# Editing a nanobody against a thiol:disulfide interchange protein

The target is a thiol:disulfide interchange protein from Gammaproteobacteria.

Target sequence: MIKKVLITMTLGALMTTGAMAKEKVDLKYFNETFQGVTVKNISESEIKGIYQVEIEEIAQPIYVSKDGKYMFEGHLIDLVNKESLTDNYAKKMKKAIIDDISEDDMVVYKAKNEKHKITVFTDVDCPYCQMLHKDVKDYNDNGVTVRYMAYPRTGIPSVGYNHLVSVWCSDDKPKALTDAKNGRSVKNATCANSPVSNQFDIGMKLGVQGTPAIFLEDGTMLGGYLPYKQLLMQLDR

Starting nanobody, numbered sequentially along the chain: QVQLQESGGGLVQAGGSLRLSCAASGNRFSFLYLGWYRQAPGKEREFVAAITLKGSTDYADSVKGRFTISRDNAKNTVYLQMNSLKPEDTAVYYCASNKGLYWGQGTQVTVSS

The predicted pose of the binder on its target:
């Protein structure tokens, strides 16, 4: 008798709690201020009355008060566990974006016995990008697939952008990218559906500010170039 | 630490052209919606043009067809191309982010007859 009543009340309470939290956040002032953004999700943070707002345009949460009159951005730090809750949240957002990218639009150097894969935002004339590319065989030999995304650091239009378009529009993208990074000529090419502009936008959404930018499968962004042995140590942990 | 830095203002004759630039620095939230406002002597600041991150534009009726707003997201820079300038366009032009959450210091545009 008592167990049946408790089960029913528990189920109703869970559904009501979820609906009430979503309906209570007022976005009037947020939407008036940030024109042209798409709100994807809202959830309560570890601070009661402070909500995490996800927008499509940036892979990092914004914090908003329940009444929508106040906002801040930055890091919510858990002082007990000594971790950034904001970074943990952003990592999940970045993972979701990266997982949704079609490999057909990437330049892929596949490992024979794949254990891991990394996604690398790259530019052709970037010295550290060229250093990372010299490691690609070592990555592949150690079970790491390397998936490249285009990131023209000098913007669009630019010589670097046109170079990336020629690579991404070539018949043999891995060969073209390797030739370009080794200073060899690449046939000028264009294509109607070049993904370079979209990949640049994805990079900016993910918080890429320079190249190379390395993303692990869990959405972790590594700051710049690491020698391959150091990266393997992080992957095998 | 959001900073908006305008440039390109000056003196021009009626019918002439100027291109204003605004370089933005700081966090990416500050650059989601960039725009231009202007203030003539003795008047209130008024909206001129704005552009979203994805490139959608909005213009005041008084400048439609004469002014063009654009942005370079890689450089966090917004531009205002002002053509067919009139004496009535004389004002201090302000770069603004997110409907005035942050403001530049302004650049003077003077259109002589």

All structures and outcomes here are computed predictions, and none has been tested by experiment.

## 1. Leu32→Phe

Would Leu32→Phe in CDR1 make the nanobody bind less well than its parent, the best design so far? No, it is predicted to bind about as well.

The leucine rests on a hydrophobic patch formed by the target's Phe34, Val37, Ile55 and Ile58, and phenylalanine meets the same residues. The patch seems to accept either nonpolar side chain, with no reward for extra bulk. The parent keeps Leu32.

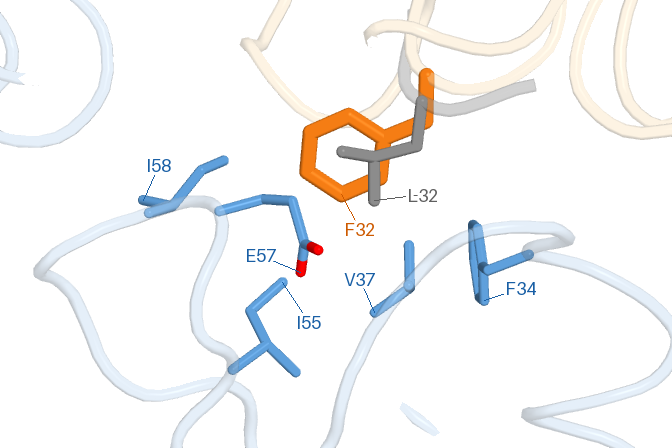
Leu32→Phe beside target Phe34, Val37, Ile55 and Ile58, with the old side chain gray, the new one orange and target residues blue. Only one of the repeated predictions is pictured each time, with dashes for its possible hydrogen bonds; some don't hold up in repeat predictions, and the text doesn't count them.

## 2. Arg28→Thr

If we swap in Arg28→Thr in CDR1, does the binder hold the target any differently? Yes, it is predicted to lose hold.

Arginine lies against the target's Met204, on a helix, whereas threonine touches Ile58 instead. The shorter side chain probably cannot reach the helix, and the new contact does not appear to compensate. Arg28 stays.

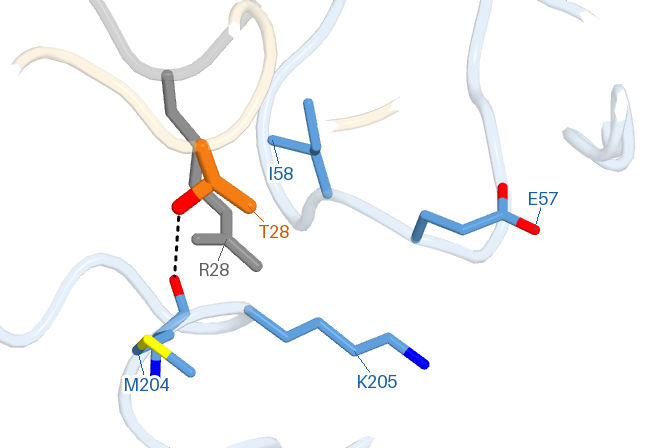
Arg28→Thr with target Glu57, Ile58, Met204 and Lys205.

## 3. Asn27→Ile

Is the candidate with Asn27→Ile in CDR1 a stronger binder than the parent? No, it is predicted to be weaker.

Asparagine hydrogen-bonds to the target's Glu73. Isoleucine still touches that glutamate but has no side-chain donor to offer it. The binder's Phe29 gains contact with target Pro61, while its Leu32 loses target Phe34. Placing a nonpolar group beside a carboxylate is a likely part of the cost, and Asn27 is retained.

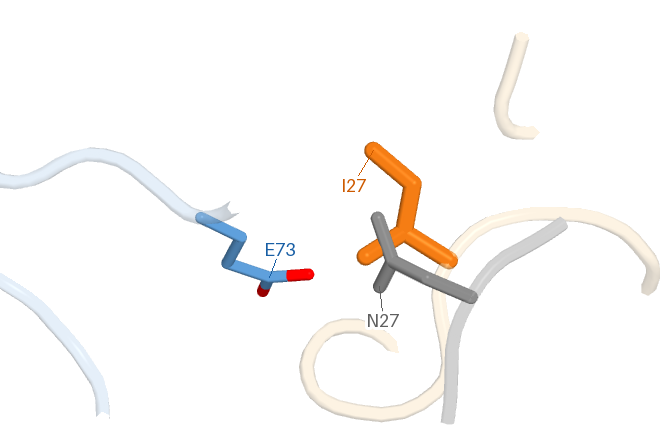
Asn27→Ile next to target Glu73.

## 4. Thr52→Lys

What is the binding verdict on Thr52→Lys in CDR2? Unfavorable: the prediction is weaker binding.

Threonine sits against Gly36 in a target loop, while lysine only grazes Gln35 and Gly36. The binder's Tyr33 also loses target Gln35, although its Arg28 gains a hydrogen bond to the backbone of target Lys205. Glycine leaves the backbone exposed, and a long, charged chain may fit poorly so close to it. The parent is unchanged.

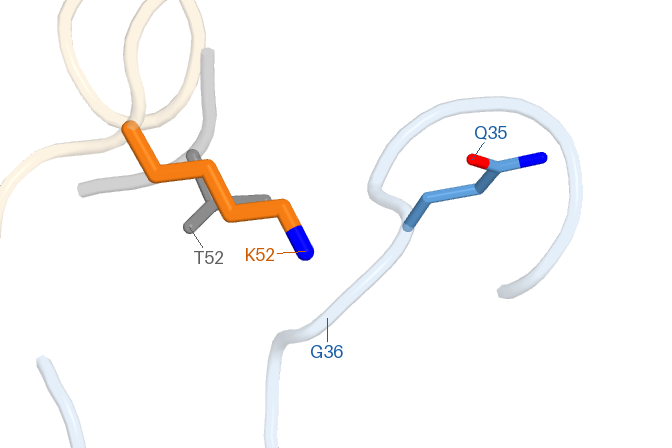
Thr52→Lys with target Gln35 and Gly36.

## 5. Leu53→Ile

How does Leu53→Ile in CDR2 affect the bound state? The bound state is predicted to be stabilized.

Both isomers lean on the target's Glu57. What changes is next door: the binder's Lys54, which forms a salt bridge with Glu57 in the starting design, gains a hydrogen bond to target Thr38. Isoleucine branches closer to the backbone and may shape the loop so that the lysine is better placed. This candidate becomes the parent.

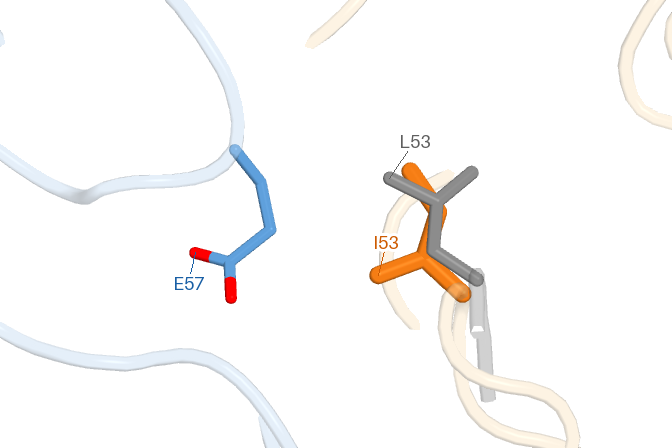
Leu53→Ile beside target Glu57.

## 6. Lys99→Arg

What verdict would you give Lys99→Arg in CDR3? Neutral: predicted binding is essentially flat.

Lysine and arginine are both long and positively charged, and both lie along the target's Gln35. The guanidinium group finds no new partner, which may explain why the exchange matters so little. Lys99 remains in the parent.

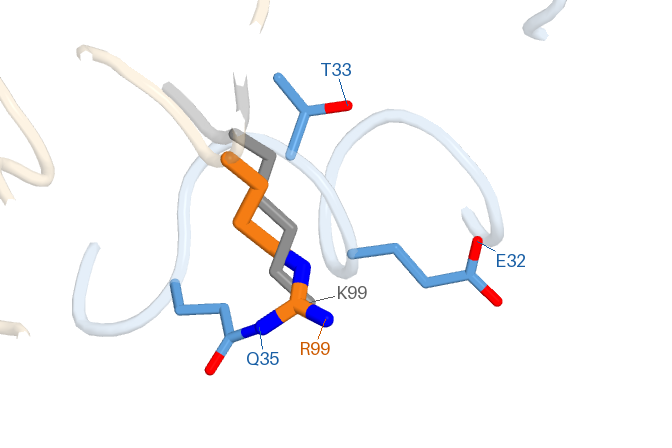
Lys99→Arg with target Glu32, Thr33 and Gln35.

## 7. Tyr33→Trp

Would Tyr33→Trp in CDR1 bind less well than the parent? Yes, it is expected to bind less well.

Tyrosine rests against the target's Gln35, but tryptophan makes only glancing contact there. The binder's Thr52 also loses its contact with target Gly36. The larger ring system may disturb how both binder residues meet this loop. Tyr33 is kept.

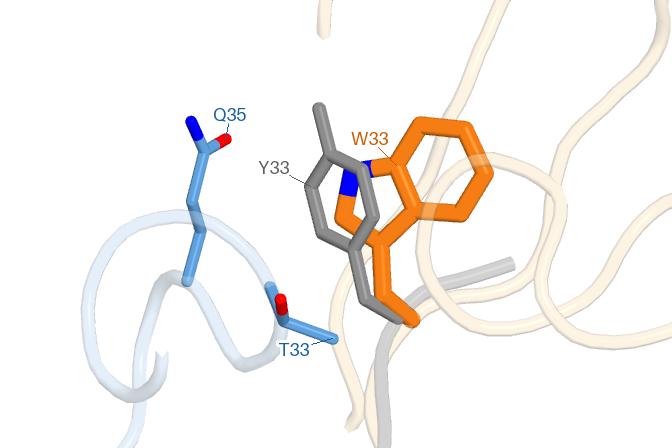
Tyr33→Trp near target Thr33 and Gln35.

## 8. Tyr33→Lys

With Tyr33→Lys, does the binder hold on any differently? Yes, its predicted hold loosens.

Lysine replaces the ring's contact with target Gln35 by a hydrogen bond to the same residue. Once again, the binder's Thr52 comes away from target Gly36. Since tryptophan has that effect too, tyrosine's particular shape probably helps seat the loop, and a new hydrogen bond is not enough to replace it. The edit is dropped.

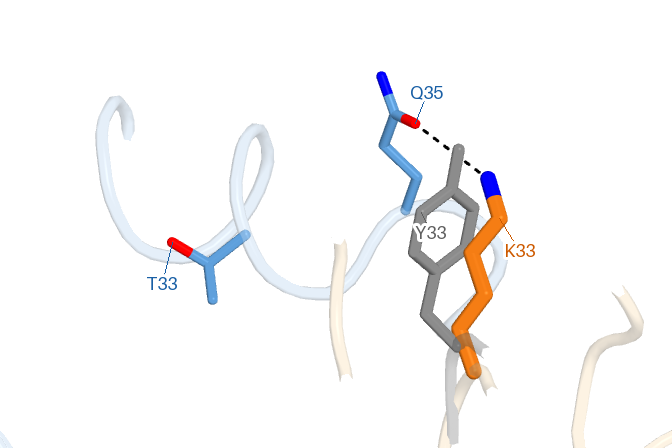
Lys in place of Tyr33, with target Thr33 and Gln35.

## 9. Thr52→Leu

Does Thr52→Leu give a stronger binder than the parent? No, the model makes it far weaker.

Like lysine, leucine gives up threonine's close contact with target Gly36 and only brushes Gln35 and Gly36. A hydrogen bond appears between the binder's Lys99 and target Gln35 without rescuing the candidate. Leucine is both larger than threonine and nonpolar, so either property could be responsible. Thr52 stays.

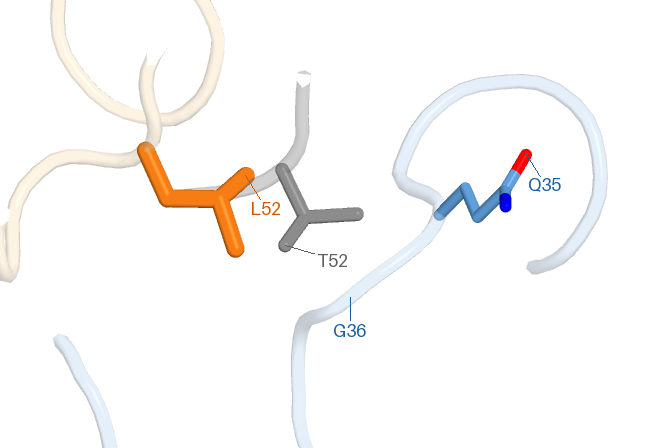
Thr52→Leu with target Gln35 and Gly36.

## 10. Arg28→Ser

What is the binding verdict on Arg28→Ser? Unfavorable, with weaker binding predicted.

In the current parent, arginine touches target Ile58 and hydrogen-bonds to the backbone of target Met204. Serine keeps Ile58 but bonds to target Glu73 instead. The binder's neighboring Phe29 gains target Phe34 while losing Ile55, Ile58 and Gln60. Serine and threonine both forfeit Met204, which suggests that arginine's reach matters. The parent keeps it.

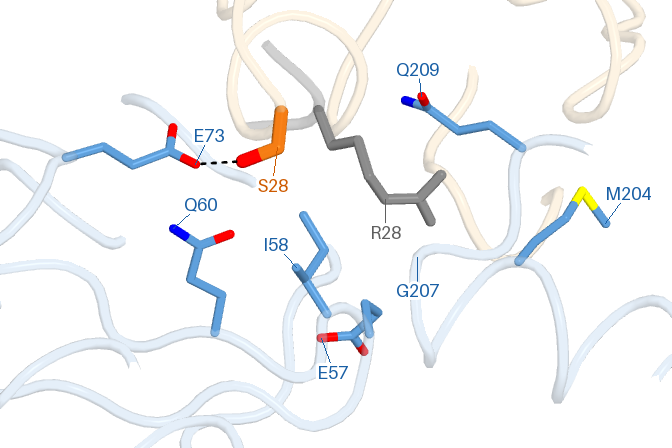
Arg28→Ser among target Ile58, Gln60, Glu73 and Met204.

## 11. Phe29→Trp

How would you characterize the effect of Phe29→Trp, in CDR1, on the bound state? The modelled complex is stabilized.

Phenylalanine contacts the target's Ile55, Ile58, Gln60, Ile62 and Glu73. Tryptophan keeps the isoleucines, leaves Glu73 and extends to Phe30, Phe34 and Pro61. It also hydrogen-bonds to the backbone of Gln60. The indole probably suits this site because it fills more of the hydrophobic space and carries an NH donor that phenylalanine lacks. Trp29 joins Ile53 in the new parent.

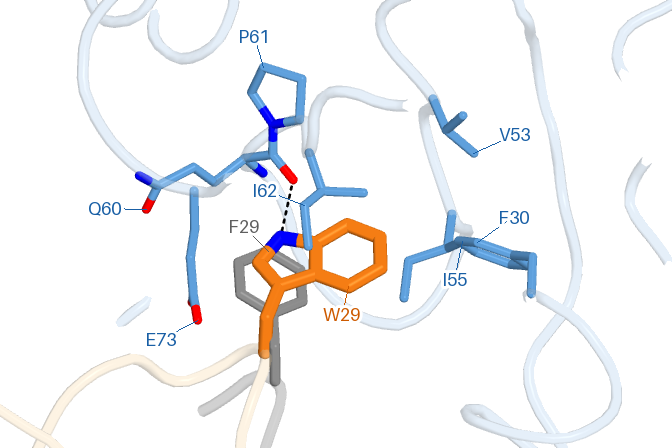
Phe29→Trp with target Phe30, Ile55, Gln60, Pro61, Ile62 and Glu73.

## 12. Thr52→Val

What verdict would you give Thr52→Val? Unfavorable: predicted binding falls sharply.

Valine is nearly the same shape as threonine and keeps the contact with target Gly36, so the contacts do not explain the drop. Chemically, a methyl replaces a hydroxyl. Taken with lysine and leucine, this suggests that the position needs a side chain that is both small and polar. The edit is not carried forward.

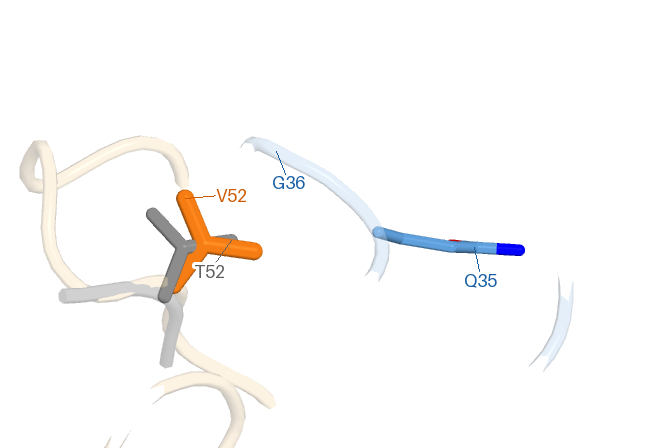
Thr52→Val beside target Gln35 and Gly36.

## 13. Leu32→Ser

Would the Leu32→Ser candidate bind less well than the parent? Yes, much less well, according to the prediction.

Serine hydrogen-bonds to the backbone of target Gln35 but abandons the patch of Phe34, Val37, Ile55 and Ile58. Other contacts shift too. The binder's Asn27 no longer leans on target Glu73, and its Arg28 loses target Ile58 and the bond to Met204, though it now rests against that methionine. The binder's Trp29 and Thr52 pick up target Glu73 and Gln35, respectively.

Because phenylalanine is tolerated here and serine is not, covering the hydrophobic patch seems to be the requirement. Leu32 stays.

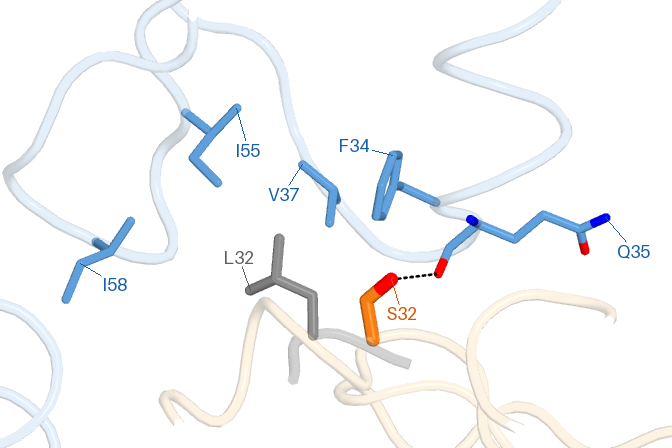
Leu32→Ser with target Phe34, Gln35, Val37, Ile55 and Ile58.

## 14. Lys99→Tyr

If we swap in Lys99→Tyr, does the hold on the target change? Yes, it is predicted to be far poorer.

Lysine lies against target Gln35, but the tyrosine candidate cannot be placed reliably on the target, so its contacts are unknown. A bulky, rigid ring may not fit where flexible lysine and arginine do, although that is only a guess. The parent stands.

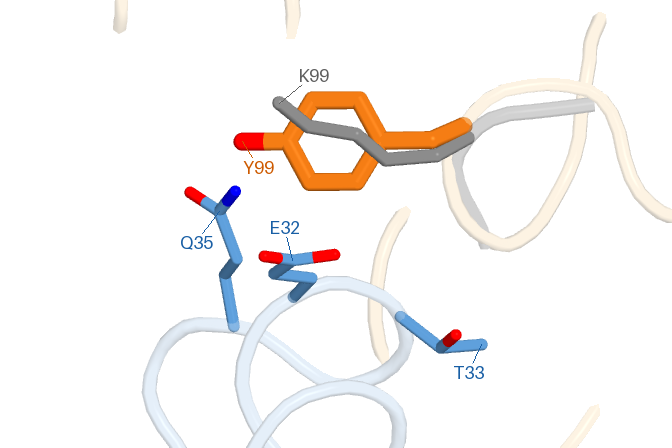
Lys99→Tyr, overlaid on the parent's pose, with target Glu32, Thr33 and Gln35.

## 15. Lys99→Asn

Is the Lys99→Asn candidate a stronger binder than the parent? Yes, it is predicted to be stronger.

Asparagine gives up lysine's contact with target Gln35 and hydrogen-bonds to the backbone of Glu32, in a target helix. Positive charge appears unnecessary here, and a short amide may be better placed to meet the backbone than the longer or bulkier side chains tried. Asn99 is carried forward.

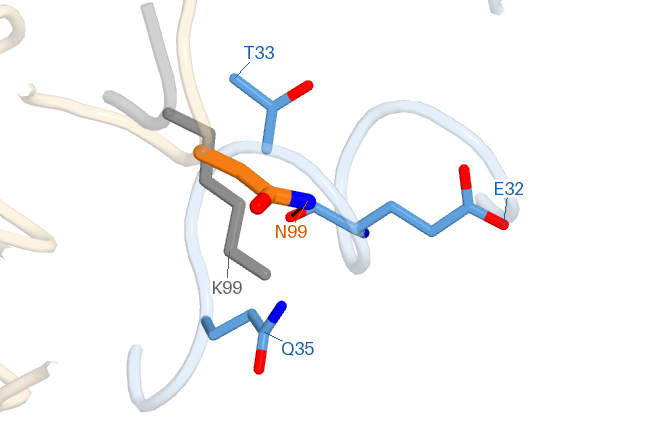
Lys99→Asn with target Glu32, Thr33 and Gln35.

## What this target wants from a binder

The best design combines Phe29→Trp, Leu53→Ile and Lys99→Asn. It is predicted to bind far better than the starting nanobody, and its interface is modelled with confidence.

Final sequence: QVQLQESGGGLVQAGGSLRLSCAASGNRWSFLYLGWYRQAPGKEREFVAAITIKGSTDYADSVKGRFTISRDNAKNTVYLQMNSLKPEDTAVYYCASNNGLYWGQGTQVTVSS

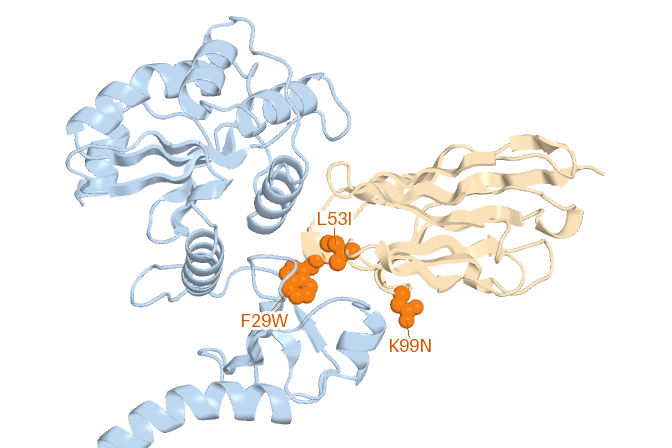
The final complex, with the target pale blue, the binder pale orange and the side chains that differ from the start as orange spheres.

The predictions favor a hydrophobic core supplied by CDR1. Binder position 29 does best with tryptophan, which spans the target's Phe30, Phe34, Ile55, Ile58, Pro61 and Ile62 and bonds to the Gln60 backbone. Position 32 needs a sizable nonpolar side chain, leucine or phenylalanine, on the adjoining patch.

Around that core, they favor well-placed polar groups: the binder's Asn27 for target Glu73, its long Arg28 for the backbone of target Met204 and Lys205, and its short Asn99 for the backbone of target Glu32. In CDR2, Ile53 accompanies a Lys54 that engages both target Glu57 and Thr38. The target's Gln35–Gly36 loop appears especially selective, preferring the binder's Tyr33 and Thr52 to every replacement tried.

The predictions argue against shortening binder residue 28, making 27 or 52 nonpolar, enlarging 33 or 52, and putting tyrosine at 99. They also discourage trading a close-fitting ring or hydrophobic side chain for a hydrogen bond, as happens with lysine at 33 and serine at 32.